# An antibody Fv against RuvC, mutation by mutation

The starting design is an antibody Fv that lays its heavy CDR3 along a strand of the crossover junction endodeoxyribonuclease RuvC from Chromatiales, with heavy CDR2 and the light chain gripping nearby. Every structure and outcome here is a prediction model's view, not a laboratory measurement.

Target: MRVLGIDPGSRVTGYGIVEMEANQTHRIASGVVNDEIGAVVREFQPDRMAVEQVFVSRNFDSAIKLSHARAAAICAGVTASLDIDEYTPRQIKQAIVGSGAADKSQVQHMVRILTGYKDPMLEDESDALAVALCHCHTSQTLHHLPHATGFRAGRHR

Starting design: VH: QVQLVESGGGVVQPGRSLRLSCAASGFTVSDHIMHWVRQAPGKGLEWVAVMRANGVRTDYVDSVKGRFTISRDNSKNTLYLQMNRLRAEDTAVYYCARGEPTIDYGFFRIRYNGMDVWGQGTTVTVSS VL: DIQMTQSPSSLSASVGDRVTITCRASQGIDNDLGWYQQKPGKAPKRLIYAADKLDSGVPSRFSGSGSGTEFTLTISSVQPEDFVTYYCLQYYTRPYTFGGGTKVEIK

Modelled complex:
Amino acid sequence: MRVLGIDPGSRVTGYGIVEMEANQTHRIASGVVNDEIGAVVREFQPDRMAVEQVFVSRNFDSAIKLSHARAAAICAGVTASLDIDEYTPRQIKQAIVGSGAADKSQVQHMVRILTGYKDPMLEDESDALAVALCHCHTSQTLHHLPHATGFRAGRHR
Amino acid sequence: QVQLVESGGGVVQPGRSLRLSCAASGFTVSDHIMHWVRQAPGKGLEWVAVMRANGVRTDYVDSVKGRFTISRDNSKNTLYLQMNRLRAEDTAVYYCARGEPTIDYGFFRIRYNGMDVWGQGTTVTVSS
Amino acid sequence: DIQMTQSPSSLSASVGDRVTITCRASQGIDNDLGWYQQKPGKAPKRLIYAADKLDSGVPSRFSGSGSGTEFTLTISSVQPEDFVTYYCLQYYTRPYTFGGGTKVEIK
Repeated sequence: MRVLGIDPGSRVTGYGIVEMEANQTHRIASGVVNDEIGAVVREFQPDRMAVEQVFVSRNFDSAIKLSHARAAAICAGVTASLDIDEYTPRQIKQAIVGSGAADKSQVQHMVRILTGYKDPMLEDESDALAVALCHCHTSQTLHHLPHATGFRAGRHR
Repeated sequence: QVQLVESGGGVVQPGRSLRLSCAASGFTVSDHIMHWVRQAPGKGLEWVAVMRANGVRTDYVDSVKGRFTISRDNSKNTLYLQMNRLRAEDTAVYYCARGEPTIDYGFFRIRYNGMDVWGQGTTVTVSS
Repeated sequence: DIQMTQSPSSLSASVGDRVTITCRASQGIDNDLGWYQQKPGKAPKRLIYAADKLDSGVPSRFSGSGSGTEFTLTISSVQPEDFVTYYCLQYYTRPYTFGGGTKVEIK
């Protein structure tokens, strides 16, 4: 199962593609794009799309730009008939680290472990891979992070 | 209103080719996920192939990869299955089916939950 | 590939009986499981999607349960028209795979 994770941004959108086989996950690709999620879908042929829910409390212009970026990504997924899920930042942190209050360095560390990818990554890439890994965990009820801070029982839908 | 009608089945010798058609009415084929499923005589159902709405991706069961090709003609609103190098084990009733999404009660959750509309099938017999 | 083990392969029941059919997945499939009914000489019909959601127009005597690897179709009070064959389908990942089927026969 190949999952495309999306980290919407006001100027660039992060993407990360994870392949999950037999409870193991690895990175297929990651990067940033301005408005080319359709091209990412065509090139990497994901089965599913997972999108980080945008959270904006103060800046109206940023809220609008993030909403447009999210909508463009979702439209690309719908056009390709992908299953689509949305996850909050708390859900992503909980799934990846075992704590909804995890910081960015803890998330990045776990992304490297879960994908086996050890090269430097942009923050937007790592965040997008985390969204994809969150979907993999949620859909499989993965509990393979016994050393993660605040390890917890799997979540069910 | 929504209907799928398969045709093009018949009796053929091993190694020959056959093209199945699936004519759709009441909806636009290019807007939906479309499947082929087969059932050998006295056997269960086997998923064969899928085409996504925009035609970007196709997938096949391993036993037909490289031999079968799913395609469509949008002007005729018709799905096809080109079957080359047919074998005796390809003998089956072939169904075409539509995958319609549901929106889950979560925010922006979209799911394609299998196959909601089926044709009546067309029979392919591969024998000497 | 995900193997679906459906049991029993056949069963006998009388009208009004409670019937239970089970499918087990070789790995977790979340709730991406459907149940299909097939009458002799007819195309399959979807009864249940997302493990426990009843399709439109399907009688309420049909219900589904389960998640992960174990799934059950229940017919609370079998009617004469229910003595047909049932299949589960996983659509978690491609290739999609059906269970082997369960033929429900009149006793």

Numbering is sequential along each chain. At the centre, heavy Ile110 pairs backbones with target Ile84, and heavy Arg109 and Arg111 form salt bridges with target Asp85. Heavy Arg52, heavy Arg57 and light Arg94 converge on target Asp47. Light Asp32 pairs with target Arg48, while light Tyr92 lies against target Met1, Met20 and Ser139.

## The arginines facing target Asp47 and Asp85

The first design carries heavy R57Y+R109L. Heavy Arg57 hydrogen-bonds to the backbone of target Gln45 and pairs with target Asp47, and heavy Arg109 pairs with target Asp85. The predicted outcome, compared with the start, is a large loss. The model cannot place the antibody reliably. Removing both salt bridges is a plausible cause, though their roles cannot be separated.

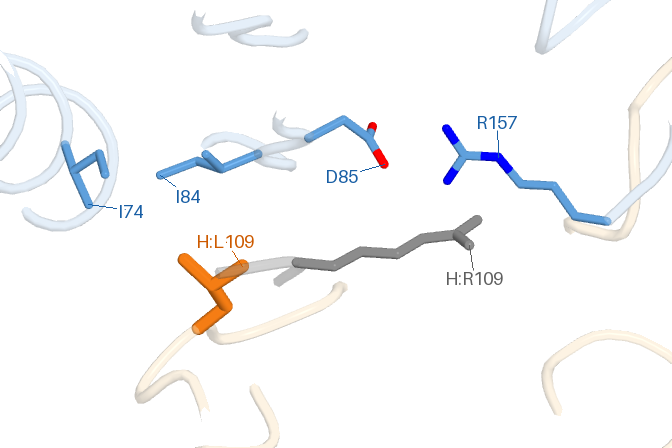
Heavy R109L, laid onto the earlier pose near target Ile74, Ile84 and Asp85, with the old side chain gray, the new one orange and target residues blue. Dashes in these pictures mark polar contacts in a single prediction; the description keeps to bonds found in a majority of the models.

Heavy R52M replaces an arginine that pairs with target Asp47 and hydrogen-bonds to the backbone of target Pro46. With this mutation, the target is expected to find the antibody a tighter partner, and it becomes the running best. Heavy Met52 rests on target Ser81, heavy Arg57 takes over the Pro46 bond, and heavy Asp59 no longer sits close to the like charge of target Asp47. Arg52 was probably dispensable, and its neighbours may settle better without it.

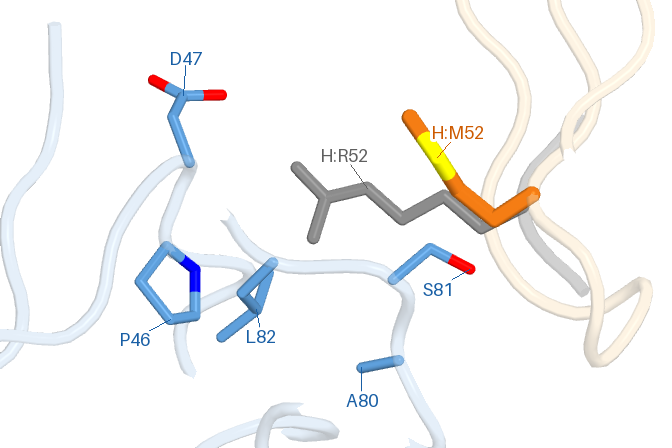
Heavy R52M with target Pro46, Asp47 and Ser81.

## The aromatic contacts and the rim at target Thr79

Next comes heavy F108I+Y112V with light Y92F. Heavy Phe108 lies on target Ile74 and Ile84, heavy Tyr112 covers target Ser81 and Leu82, and light Tyr92 adds a hydrogen bond with target Ser139 to its broad packing. In the running best, this set seems strongly unfavorable to predicted binding. No dependable pose emerges. Smaller side chains and a missing hydroxyl could each contribute.

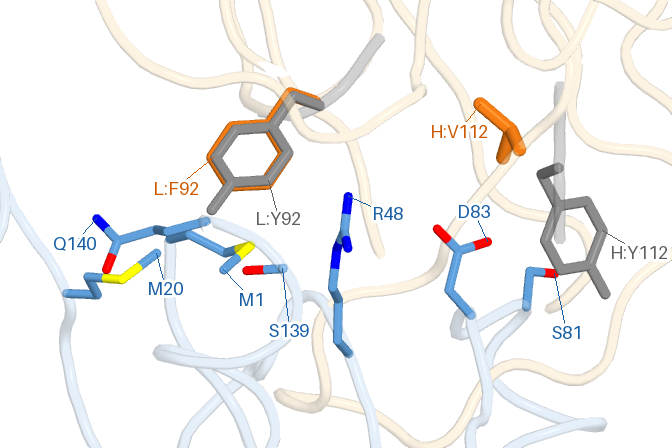
Light Y92F and heavy Y112V, laid onto the earlier pose near target Met1, Arg48, Ser81 and Ser139.

Heavy N54V changes an asparagine that touches target Thr79 and hydrogen-bonds to its backbone. The mutation reduces modelled binding. Valine still touches Thr79 but its side chain cannot donate that bond, which likely explains the loss. Heavy Phe108 also slips off target Ile84.

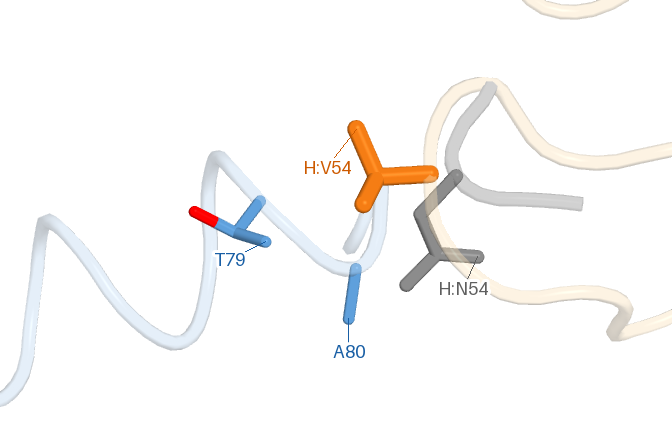
Heavy N54V with target Thr79 and Ala80.

## The flanks of the central strand

Heavy R57T+R109M comes with light T93Q. Heavy Arg57 now holds target Gln45, Pro46 and Asp47, heavy Arg109 pairs with target Asp85, and light Thr93 only grazes target Met1. Against the running best, the computed result is a large loss, with no trustworthy pose. Different replacements of the same arginine pair have now fared badly, suggesting that this acidic surface needs at least one of them.

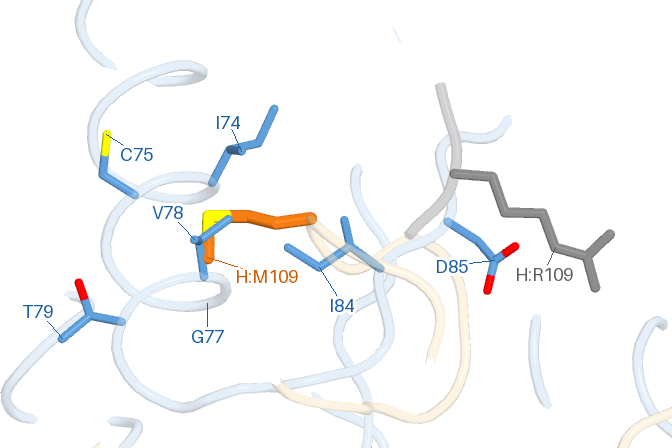
Heavy R109M, laid onto the earlier pose near target Ile74, Val78, Ile84 and Asp85.

Another design combines heavy N54S+F108Y with light D30S. Heavy Asn54 bonds to target Thr79, heavy Phe108 contacts target Ile74 and Ile84, and light Asp30 leans on target Ser139. The target is predicted to find this a much looser partner. Both serines hardly reach those old neighbours, and heavy Tyr108 lies against target Arg70 and Ile74, away from Ile84. Thinner contact at several places may add up.

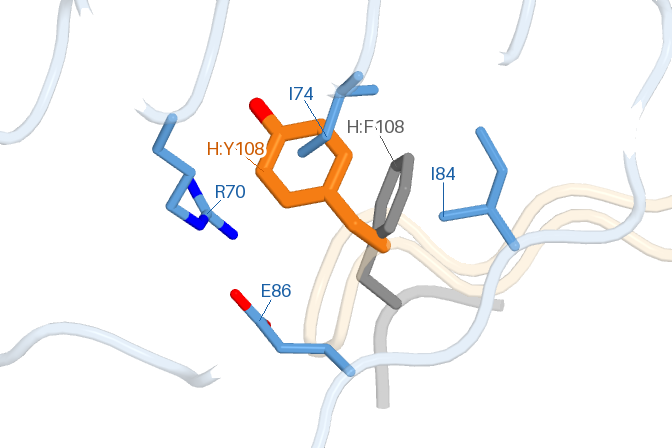
Heavy F108Y with target Arg70, Ile74, Ile84 and Glu86.

## Around target Ser81 and along heavy CDR3

Heavy I33R+Y112T is joined by light D30N. Heavy Ile33 and Tyr112 both rest on target Ser81, the tyrosine also on Leu82, and light Asp30 touches target Ser139. The combination appears very unfavorable to modelled binding. The pose shifts: heavy Arg33 and Thr112 engage target Asp83, and light Asn30 reaches target His135 and His137, but heavy Met52 and Ala53 let go of target Ser81. The new polar bonds apparently do not repay the lost packing.

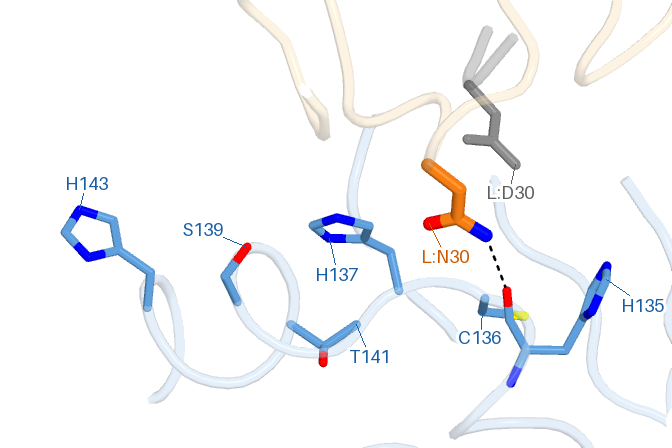
Light D30N with target His135, His137 and Ser139.

Heavy I33V+F107P alters the isoleucine on target Ser81 and a phenylalanine with no persistent target contact. The pair boosts predicted binding and joins heavy R52M in the running best. Heavy Val33 only brushes target Ser81, and heavy Pro107 only brushes target Glu86. Heavy Ala53 loses its bond to target Ser81, heavy Phe108 leaves target Ile84, and light Asp30 nears the like-charged target Asp85, so these contacts do not explain the gain. Proline may steady the loop, since heavy Phe108 now pairs backbones with target Glu86, but neither mutation is tested alone.

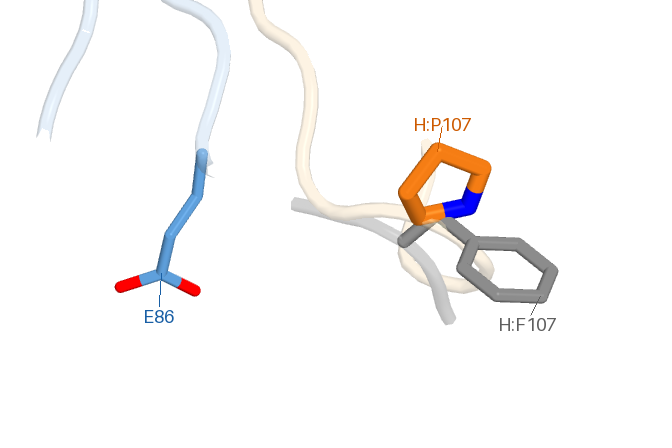
Heavy F107P with target Glu86.

Heavy R111H is paired with light I29Q. Heavy Arg111, although near target Arg48, lies on target Asp83, bonds to the Ile84 backbone and pairs with Asp85. Light Ile29 scarcely meets target Ser139. Relative to the running best, the predicted outcome is a large loss, and the pose is uncertain. I suspect the shorter, mostly neutral histidine cannot replace those interactions, though a polar residue at light 29 could also unsettle its loop.

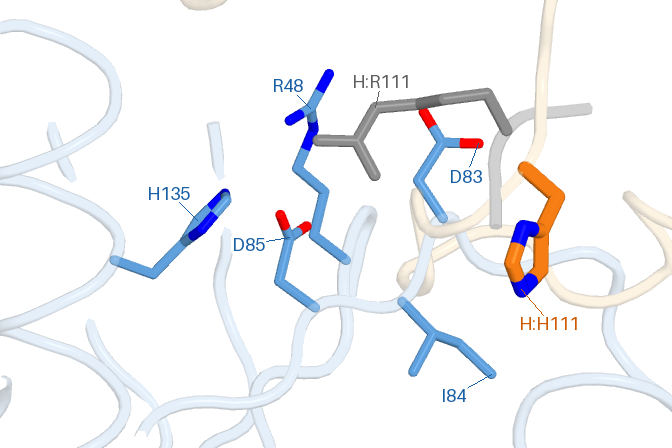
Heavy R111H, laid onto the earlier pose near target Arg48, Asp83, Ile84 and Asp85.

## The heavy CDR2 turn

Heavy G55E adds a side chain where glycine makes no lasting target contact. The target is expected to find this an essentially unchanged partner, so the running best keeps glycine. Heavy Glu55 settles against target Thr79 and Ala80, but forms no salt bridge, and the extra contact may merely offset the cost of replacing a flexible glycine.

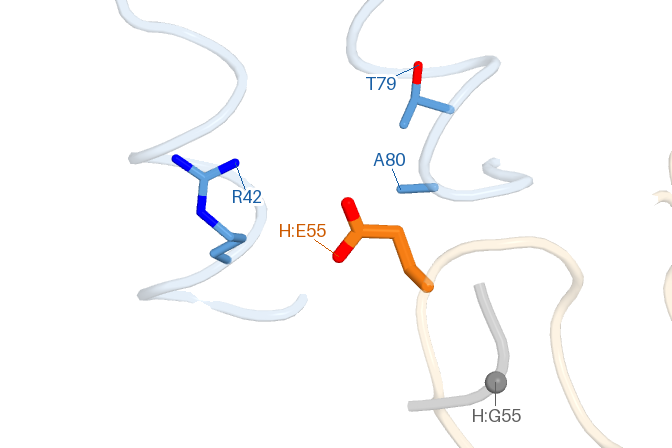
Heavy G55E near target Arg42, Thr79 and Ala80, with the old binder laid onto the new pose.

Heavy A53G+N54K+F108L follows. In the running best, heavy Ala53 only skims target Ser81, heavy Asn54 now only skims target Thr79 and Ala80, and heavy Phe108 engages target Glu86. The set seems favorable to computed binding and is carried forward. Heavy Gly53 bonds through its backbone to target Ser81, and heavy Lys54 pairs backbones with target Thr79. Heavy Leu108 keeps hold of target Glu86 while reaching Ile74, heavy Pro107 closes onto Glu86, and light Asp30 bonds to target His143. Closer main-chain fit looks a likelier reason than the lysine's charge, but no single mutation can take the credit.

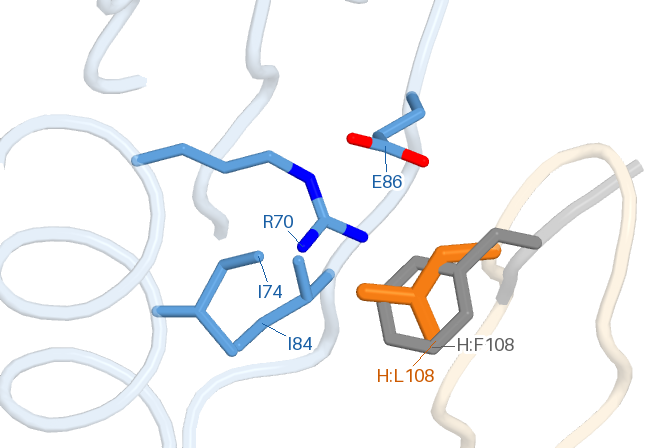
Heavy F108L with target Arg70, Ile74, Ile84 and Glu86.

Heavy G55E is then made in this new background, where the glycine lightly touches target Thr79. Here it sharply reduces predicted binding. The glutamate finds no stable contact, the pose shifts, and light Gly28 and Asp30 lose their holds on target Gln140, Ser139 and His143. Perhaps the remodelled turn depends on glycine in a way the earlier one did not. Tolerance in one background need not transfer to another.

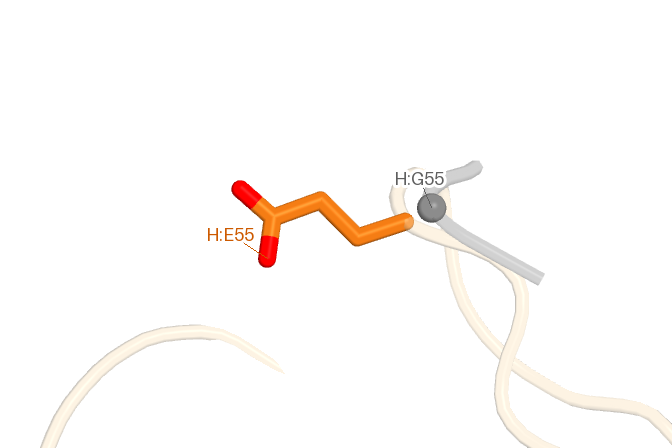
Heavy G55E, with the old binder laid onto the new pose and no target residue near enough to draw.

Heavy M52K changes the methionine resting on target Ser81. The modelled outcome against the running best is a wash, and methionine stays. Lysine touches the same serine. The pose shifts, with heavy Asn113 gaining a bond to target Asp83 while light Asp30 leaves target His143. A flexible, unbranched side chain seems to serve at heavy 52, charged or not.

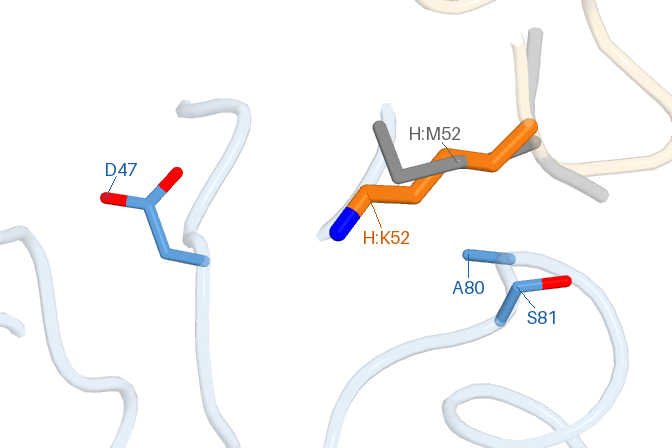
Heavy M52K with target Asp47, Ala80 and Ser81.

## The light chain at target Arg48

In light D32E+Y92F, the original Asp32 pairs with target Arg48 close to target Asp83, while light Tyr92 lies on target Met1, Arg48 and Ser139 and hydrogen-bonds to Ser139 and Gln140. The target is predicted to find this a far looser partner. Without a reliable pose I can only infer that the longer acid fits poorly, that the hydroxyl is missed, or both.

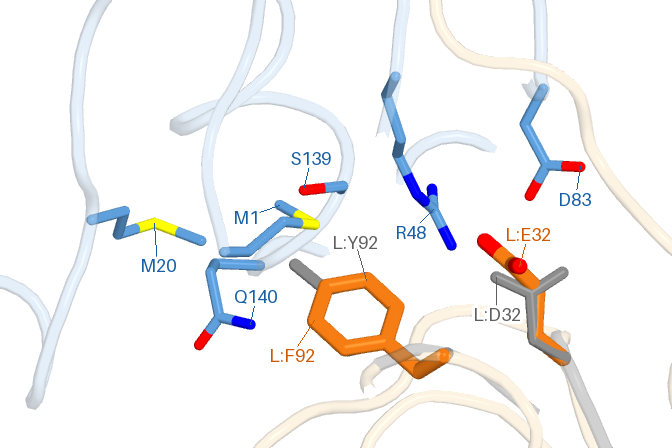
Light D32E+Y92F, laid onto the earlier pose near target Arg48, Asp83, Ser139 and Gln140.

## The whole interface

The best design overall carries heavy I33V+R52M+A53G+N54K+F107P+F108L and an unchanged light chain. It is predicted to bind far better than the start, with a confidently modelled interface.

Final design: VH: QVQLVESGGGVVQPGRSLRLSCAASGFTVSDHVMHWVRQAPGKGLEWVAVMMGKGVRTDYVDSVKGRFTISRDNSKNTLYLQMNRLRAEDTAVYYCARGEPTIDYGPLRIRYNGMDVWGQGTTVTVSS VL: DIQMTQSPSSLSASVGDRVTITCRASQGIDNDLGWYQQKPGKAPKRLIYAADKLDSGVPSRFSGSGSGTEFTLTISSVQPEDFVTYYCLQYYTRPYTFGGGTKVEIK

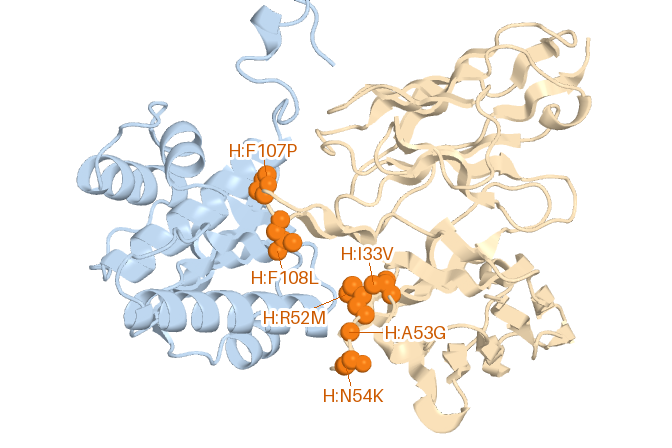
The final complex, with the target pale blue, the binder pale orange and side chains that differ from the start as orange spheres.

The predictions favor a heavy CDR3 whose backbone bonds along target Asp83 to Glu86, with hydrophobic heavy Leu108 and Ile110 on target Ile74 and Ile84, heavy Arg109 and Arg111 at target Asp85, and heavy Tyr112 over target Ser81 and Leu82. Heavy Pro107 and Val33 are favored as a pair. In heavy CDR2 they favor methionine or lysine at 52, a Gly53-Lys54-Gly55 turn close to target Thr79 and Ser81, and Arg57 reaching target Gln45 and Pro46. In the light chain they keep Asp32 opposite target Arg48, Arg94 opposite target Asp47, and Tyr92 bonded to target Ser139 and Gln140.

They disfavor valine at heavy 54 and glutamate at heavy 55 of the remodelled turn. They also argue against removing heavy Arg57 and Arg109 together, replacing heavy Arg111 or light Asp30, shrinking heavy Tyr112, or dropping the hydroxyl of light Tyr92, although those warnings all rest on designs with several mutations.